An isoleucine on a β-strand of the target sits in the middle of this site, with other aliphatic side chains beside it and asparagines along the edge. The target is a polymer-forming protein from the Rhizobium/Agrobacterium group, and the binder is a nanobody.

Target sequence: MDQHIGDLIVTDVTIVSRHVTGLTHVKPGGNLIASGGLSGGLKIEAGANAVVSGEVGRNIHNEGNLVLSGNVLGRILGPGSVIKSAEASVSGDDRPLTS

Starting nanobody: EVQLVESGGGLVQPGGSLTLSCAASGFTISTYVMAWYRQAPGKKRELVAGVTPKGKTEYMDSVKGRFTISRDNAKNSVYLQMNSLRAEDTAVYYCAAIKVGSYFYIYWGQGTLVTVSS

Folding the sequences together gives this model.
């Protein structure tokens, strides 16, 4: 089984089904469709989009648009839009008003 | 009305072949990423194959060399040729259309069942 060792830089429409060990970074103009594990976390810049159905091992830093149906072990941070499906989970999302 | 309608699922023997079809209506697929997902009982939905508007393809590792995704923008359709089928390929297969760019959106089909069993 192939995995991507290290960081992944996404500048176009990129579909990823394998595991990424480093930071996945979606730059303006990038559109990521990911079902593999993103164990190094995910960063989405303004003008970028991501669809994530796999697991993210750290935080998502989102300044763009995120559609999430997978699991995030960390938190979702940043001002970008987030659409979560019912099966999605964010384990590290601890808000002051909820705990 | 926007629809994605899958067809071609069924019962097939191990080692056999099937072609799945997905017909889109209410929109044109030419600027969408088209993808096939599958979901087996008790498992999460997983990406099987995808094709970008420019024709770049990607496959999950377990299906590489066995499955081929293709798109026909003139027929507003996407296909999945499945060869050398195995029991672990048994699942409901879903067509997805993913709009990319400044407006980001996903349409899903209702699914078609593929059963690989002797």
């Amino acid at each position: 089984m192939d995995q991507h060792i290290g960081d992944l830089i996404v500048t176009d429409v990129t579909i990823v089904s394998r595991h990424v060990t480093g930071l996945t970074h979606v730059k303006p103009g990038g559109n990521l469709i990911a079902s593999g594990g993103l164990s190094g976390g995910l960063k989405i810049e303004a003008g970028a989009n991501a669809v994530v159905s796999g697991e993210v091992g750290r935080n998502i830093h989102n300044e763009g648009n995120l559609v999430l149906s997978g699991n995030v072990l960390g938190r979702i941070l940043g001002p970008g839009s987030v659409i979560k499906s019912a099966e999605a989970s964010v384990s590290g999302d601890d808000r002051p008003l909820t705990s | 009305e926007v629809q994605l309608v899958e067809s071609g699922g069924g019962l097939v023997q191990p080692g056999g072949s099937l072609t799945l079809s997905c017909a889109a209506s209410g929109f044109t697929i030419s600027t969408y990423v088209m993808a096939w997902y599958r979901q087996a009982p008790g498992k999460k939905r997983e990406l099987v194959a995808g094709v970008t508007p420019k024709g770049k393809t990607e496959y999950m590792d377990s299906v590489k060399g066995r499955f081929t995704i293709s798109r026909d923008n003139a027929k507003n359709s996407v296909y999945l040729q499945m060869n050398s089928l195995r029991a672990e390929d048994t699942a409901v297969y879903y067509c997805a259309a993913i709009k990319v760019g400044s407006y980001f959106y996903i349409y899903w089909g209702q699914g078609t069942l593929v059963t690989v069993s002797s």

Every structure and outcome here comes from computation, with nothing measured. Numbering runs sequentially along each chain and follows no antibody scheme.

That isoleucine is target Ile33, initially covered by binder Val33 and Ile98. CDR3 extends over target Asn49, Val51 and Val67, while CDR2 lies along target Val13, Ile15 and Ser17. Each round edits the current lead, beginning with this design.

## Round 1: V33I and F104M

Under V33I and F104M, predicted affinity goes down. In the lead, CDR1's Val33 touches target Ile33, and CDR3's Phe104 rests on target Asn49, Ala50, Val51 and Val67. The variant cannot be placed reliably, and this round alone cannot separate the edits.

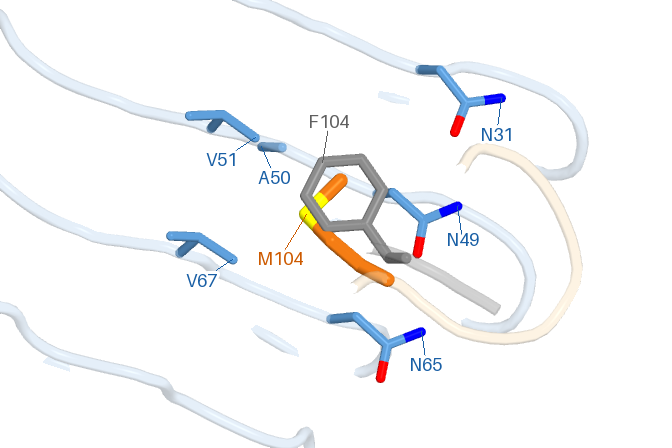
F104M, with the old side chain gray and the new one orange, near target Asn49, Val51 and Val67 in blue. Only one of the repeated predictions is pictured each time, with dashes for its possible hydrogen bonds; the text counts only contacts that most of the models share.

## Round 2: T57K

Compared with the current lead, T57K produces roughly equivalent predicted binding. Neither side chain makes lasting contact with the target from this CDR2 position, which probably explains the indifference. Thr57 stays.

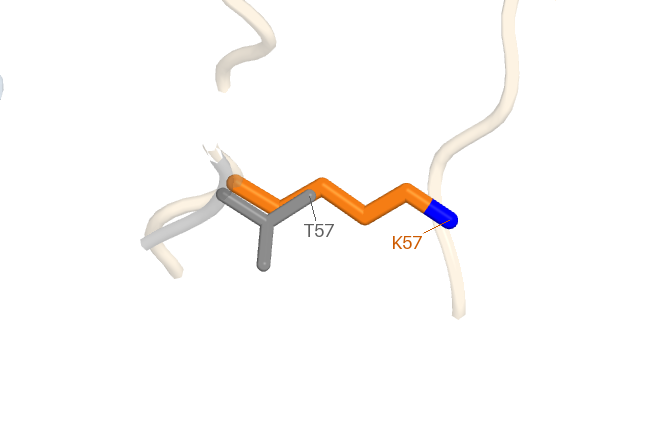
T57K, with no target residue near enough to draw.

## Round 3: F104Y

The edit is F104Y, and modelled binding declines. Tyrosine only adds a hydroxyl, yet no dependable pose emerges. The surface around target Val51 and Val67 may lack room or a polar partner for it.

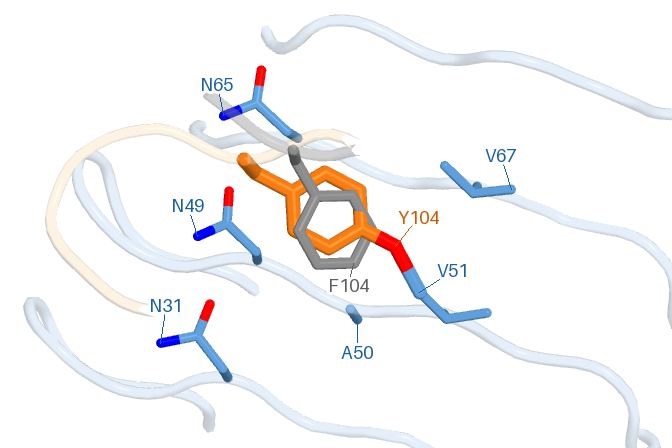
F104Y beside target Asn49, Val51, Asn65 and Val67.

## Round 4: F104P

With F104P, predicted affinity rises sharply. Proline keeps the contacts with target Asn49 and Val67, gives up Ala50 and Val51, and adds Asn65. Removing the aromatic ring may let CDR3 settle more comfortably, and proline also restricts the backbone. This variant becomes the current lead.

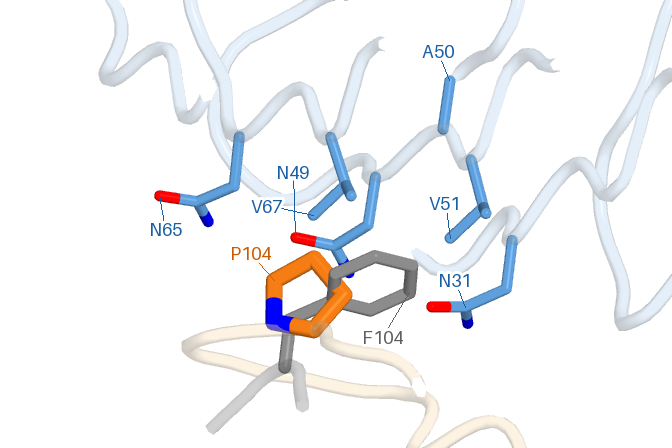
F104P against target Asn49, Asn65 and Val67.

## Round 5: P104M

P104M gives about the same computed binding as the current lead, so Pro104 stays. Methionine spreads across target Asn31 through Ile33 and Asn49 through Val51, with a backbone hydrogen bond to Asn65, but the broader footprint brings no clear gain.

Since a flexible side chain does as well, proline's advantage probably lies more in shedding the aromatic ring than in rigidity. The result also points to V33I as the liability in round 1.

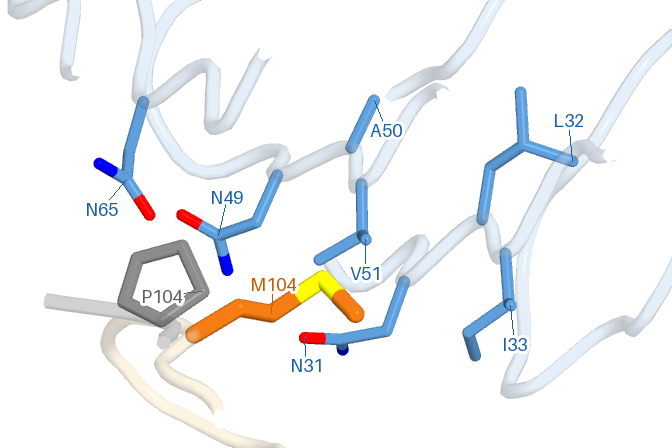
P104M among target Asn31, Ile33, Asn49, Val51 and Asn65.

## Round 6: G50P and Y103R

The binder takes G50P and Y103R, and predicted binding falls steeply. Beforehand, CDR2's Gly50 grazes target Ile15 and CDR3's Tyr103 grazes target Asn65. Afterwards there is no trustworthy pose, and such faint contacts do not explain the loss.

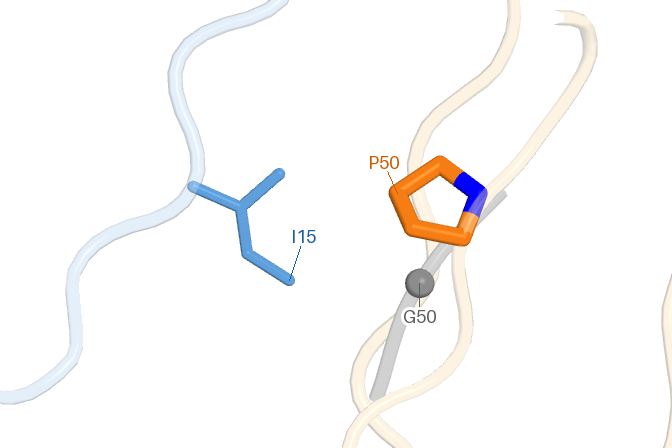
G50P next to target Ile15.

## Round 7: I98W and Y105D

Under I98W and Y105D, expected affinity drops a long way. In CDR3, Ile98 sits against target Ile33 and Val51, while Tyr105 brushes target Val67. The variant finds no convincing placement. Either a bulky indole or a carboxylate could disturb this nonpolar patch.

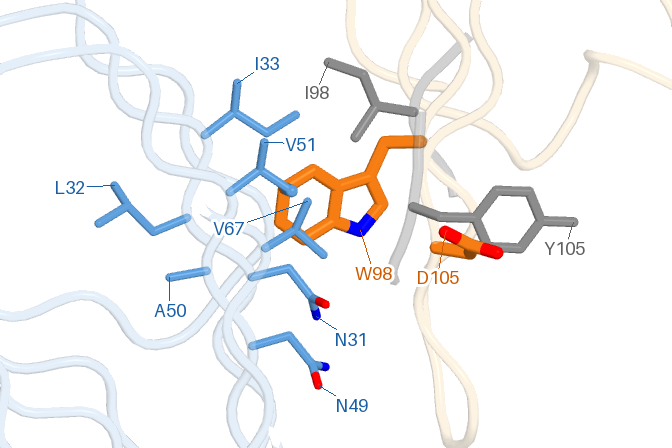
I98W and Y105D near target Ile33, Val51 and Val67.

## Round 8: Y103R

Y103R alone produces tighter predicted binding than the current lead and is carried forward. The tyrosine's glancing touch on target Asn65 goes, and arginine finds no steady partner, so the contacts leave the gain unexplained. G50P now looks responsible for round 6, perhaps because proline cannot fit where glycine does.

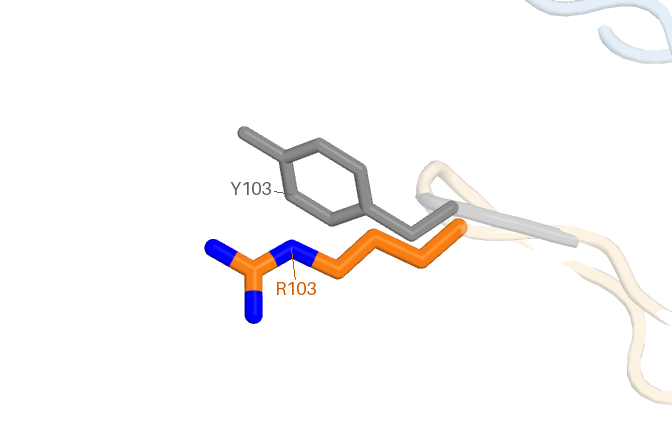
Y103R, with no target residue within drawing range.

## Round 9: S102G and R103M

Next come S102G and R103M, and modelled binding improves. The backbone hydrogen bond from binder position 102 moves from target Asn65 to Asn49, which binder Gly101 releases. Met103 lies against target Asn65 and Ile83, and binder Pro104 takes over target Val51 from Ile98.

The loop appears to reseat, plausibly through both glycine's freedom and methionine's nonpolar reach, though neither edit is isolated. Both enter the lead.

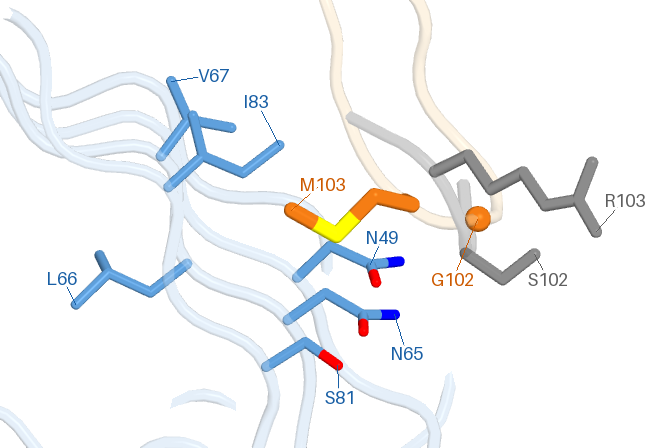
S102G and R103M with target Asn49, Asn65 and Ile83.

## Round 10: E58N

With E58N, predicted affinity goes down. CDR2's Glu58 packs against target Ile15 and Ser17, hydrogen bonding to the serine's side chain and backbone. Asparagine, perhaps too short, loses the backbone bond and the packing on Ser17. Farther off, binder Met103 leaves target Ile83 and Pro104 leaves target Val51.

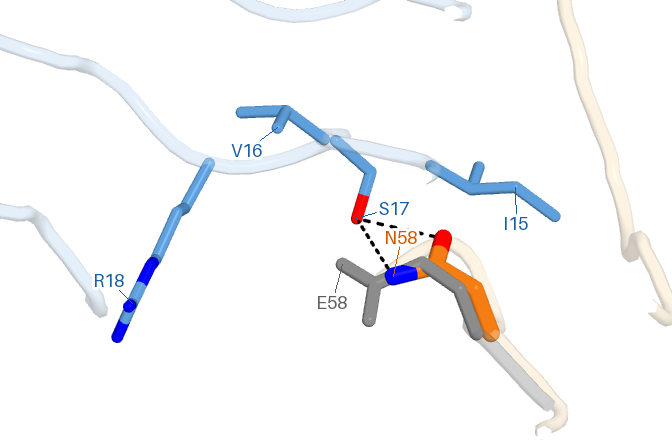
E58N alongside target Ile15 through Arg18.

## Round 11: P104Y

Against the current lead, P104Y produces far looser computed binding. Proline nestles among target Asn49, Val51, Asn65 and Val67, whereas the tyrosine variant has no reliable pose. This fits the idea that aromatic rings suit this spot poorly.

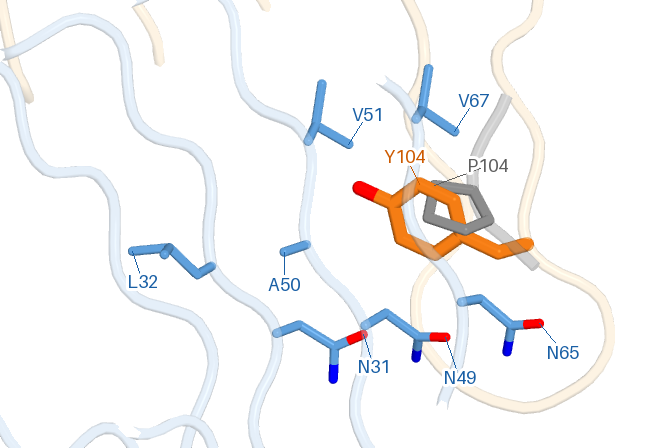
P104Y facing target Asn49, Val51, Asn65 and Val67.

## Round 12: T52R and I98K

The edits are T52R and I98K, and the predicted result is a large decline. Binder Thr52 had covered target Val13 and Ile15, and Ile98 target Ile33; now the complex is uncertain. Both edits bring long, charged side chains to nonpolar surface, so either could be costly.

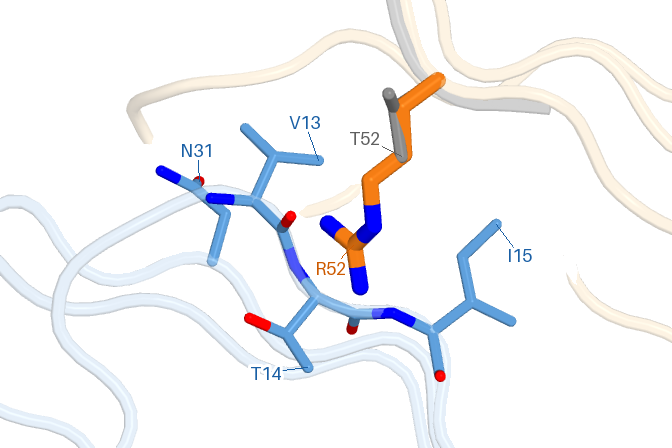
T52R, laid onto the earlier design's pose, near target Val13, Ile15 and Asn31.

## Round 13: T52W and M103Q

Under T52W and M103Q, modelled affinity falls sharply, leaving no credible pose. Tryptophan may crowd target Val13 and Ile15 where threonine fits, and glutamine may be a poorer partner than methionine for target Ile83. Their shares cannot be separated.

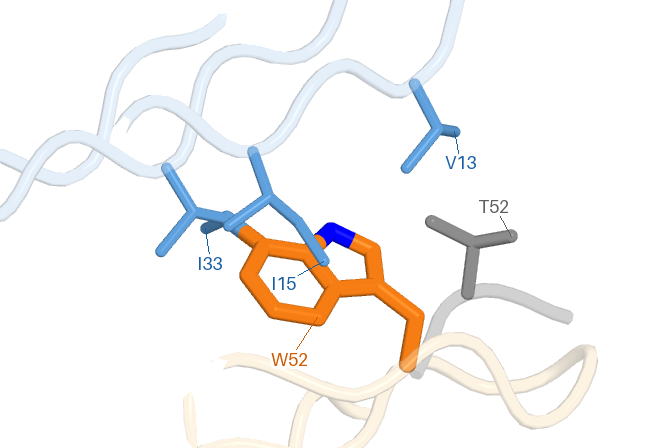
T52W by target Val13, Ile15 and Ile33.

## Round 14: Y59F

Y59F gives predicted binding on a par with the current lead. This CDR2 residue hydrogen bonds to target Ser17 through its backbone either way, so the hydroxyl seems dispensable. Tyr59 stays.

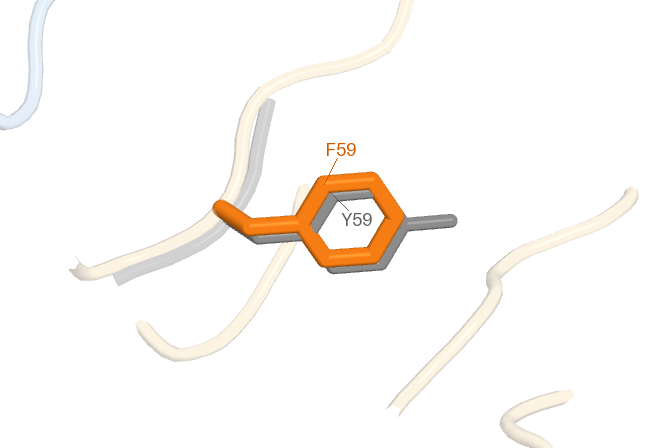
Y59F, with no target residue close enough to show.

## Round 15: G102L

The binder receives G102L, and expected binding declines greatly. Its backbone bonds revert to the earlier arrangement, position 102 to target Asn65 and Gly101 to target Asn49. Met103 loses target Asn65 and Ile83, and Pro104 loses target Val51. Serine had the same bonding pattern, suggesting that a side chain here prevents the seating glycine allows.

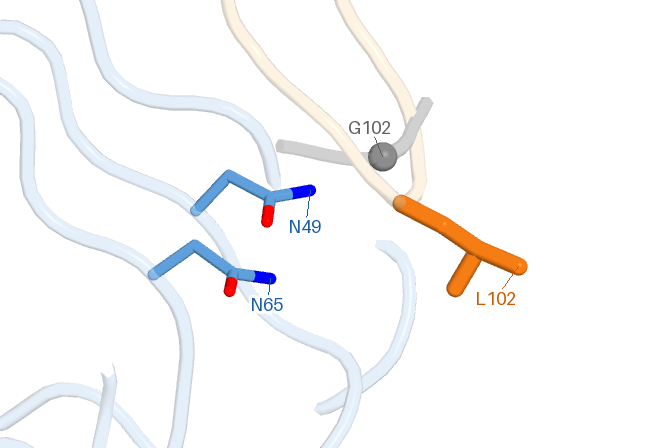
G102L with target Asn49 and Asn65.

## Round 16: V33A

With V33A, computed affinity goes down. Binder Val33 by now rests on target Ile15, while alanine only skims target Val13 and Ile33. New contacts from binder Pro53 to target Val13 and from Glu58 to target Val16 apparently do not compensate. With isoleucine also suspect, valine looks like the best size tried.

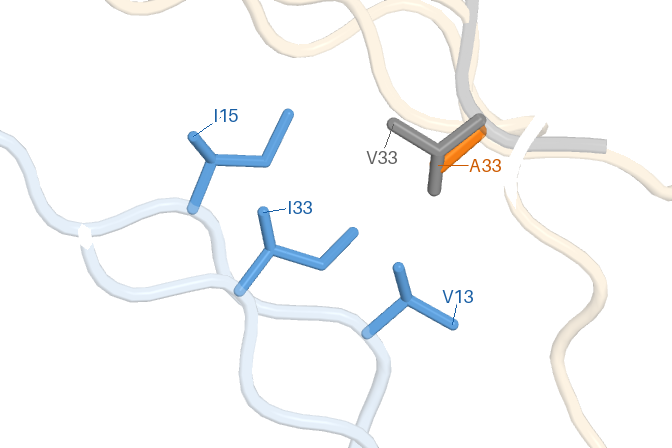
V33A near target Val13, Ile15 and Ile33.

## Round 17: E58Q

E58Q produces looser predicted binding than the current lead. Glutamine keeps the packing on target Ile15 and Ser17 and the bond to the serine's side chain, but loses the bond to its backbone, as asparagine does. Length alone therefore seems insufficient, and the carboxylate is probably the better acceptor here.

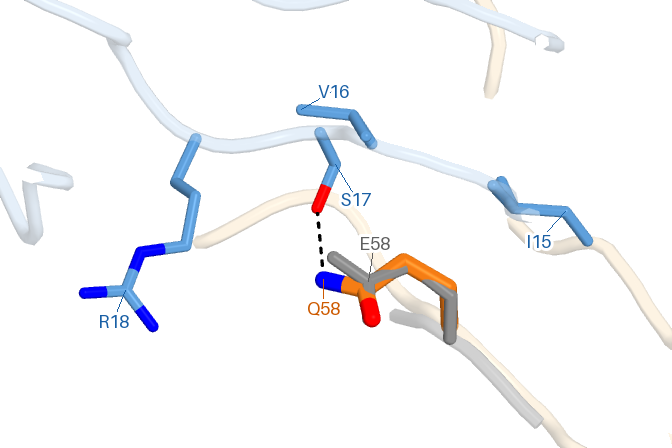
E58Q beside target Ile15 through Arg18.

## What this target wants

The best design overall comes from round 9. It differs from the start by S102G, Y103M and F104P, and has far better predicted binding and a confidently modelled interface.

Final nanobody: EVQLVESGGGLVQPGGSLTLSCAASGFTISTYVMAWYRQAPGKKRELVAGVTPKGKTEYMDSVKGRFTISRDNAKNSVYLQMNSLRAEDTAVYYCAAIKVGGMPYIYWGQGTLVTVSS

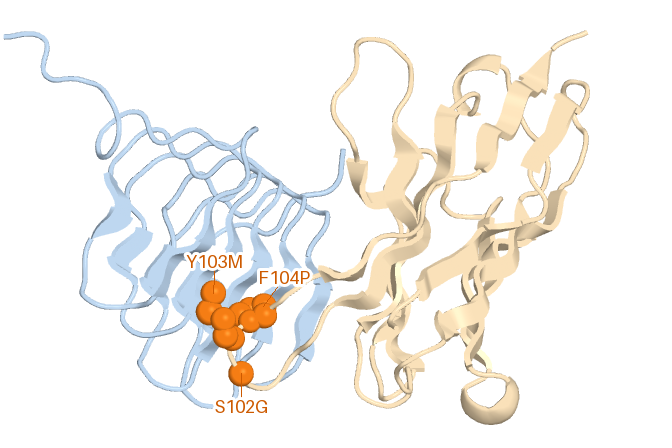
The final complex, with the target pale blue, the binder pale orange and the side chains that differ from the start as orange spheres.

The predictions favor a CDR3 whose backbone meets the target's asparagines, with Gly101 bonding to Asn31 and Gly102 to Asn49. They favor methionine at binder position 103, reaching target Ile83, and a nonaromatic residue at 104, where proline is retained and methionine does equally well in the earlier loop.

Over target Val13, Ile15 and Ile33, the models prefer the binder's modest, β-branched Val33, Thr52 and Ile98. At target Ser17, they prefer the carboxylate of Glu58, supported by the backbone of position 59.

They disfavor aromatic rings at binder position 104, leucine at 102, amides at 58 and alanine at 33, and by inference isoleucine at 33 and proline at 50. Bulky or charged residues at 52 and 98 also look risky, although that evidence comes only from paired edits.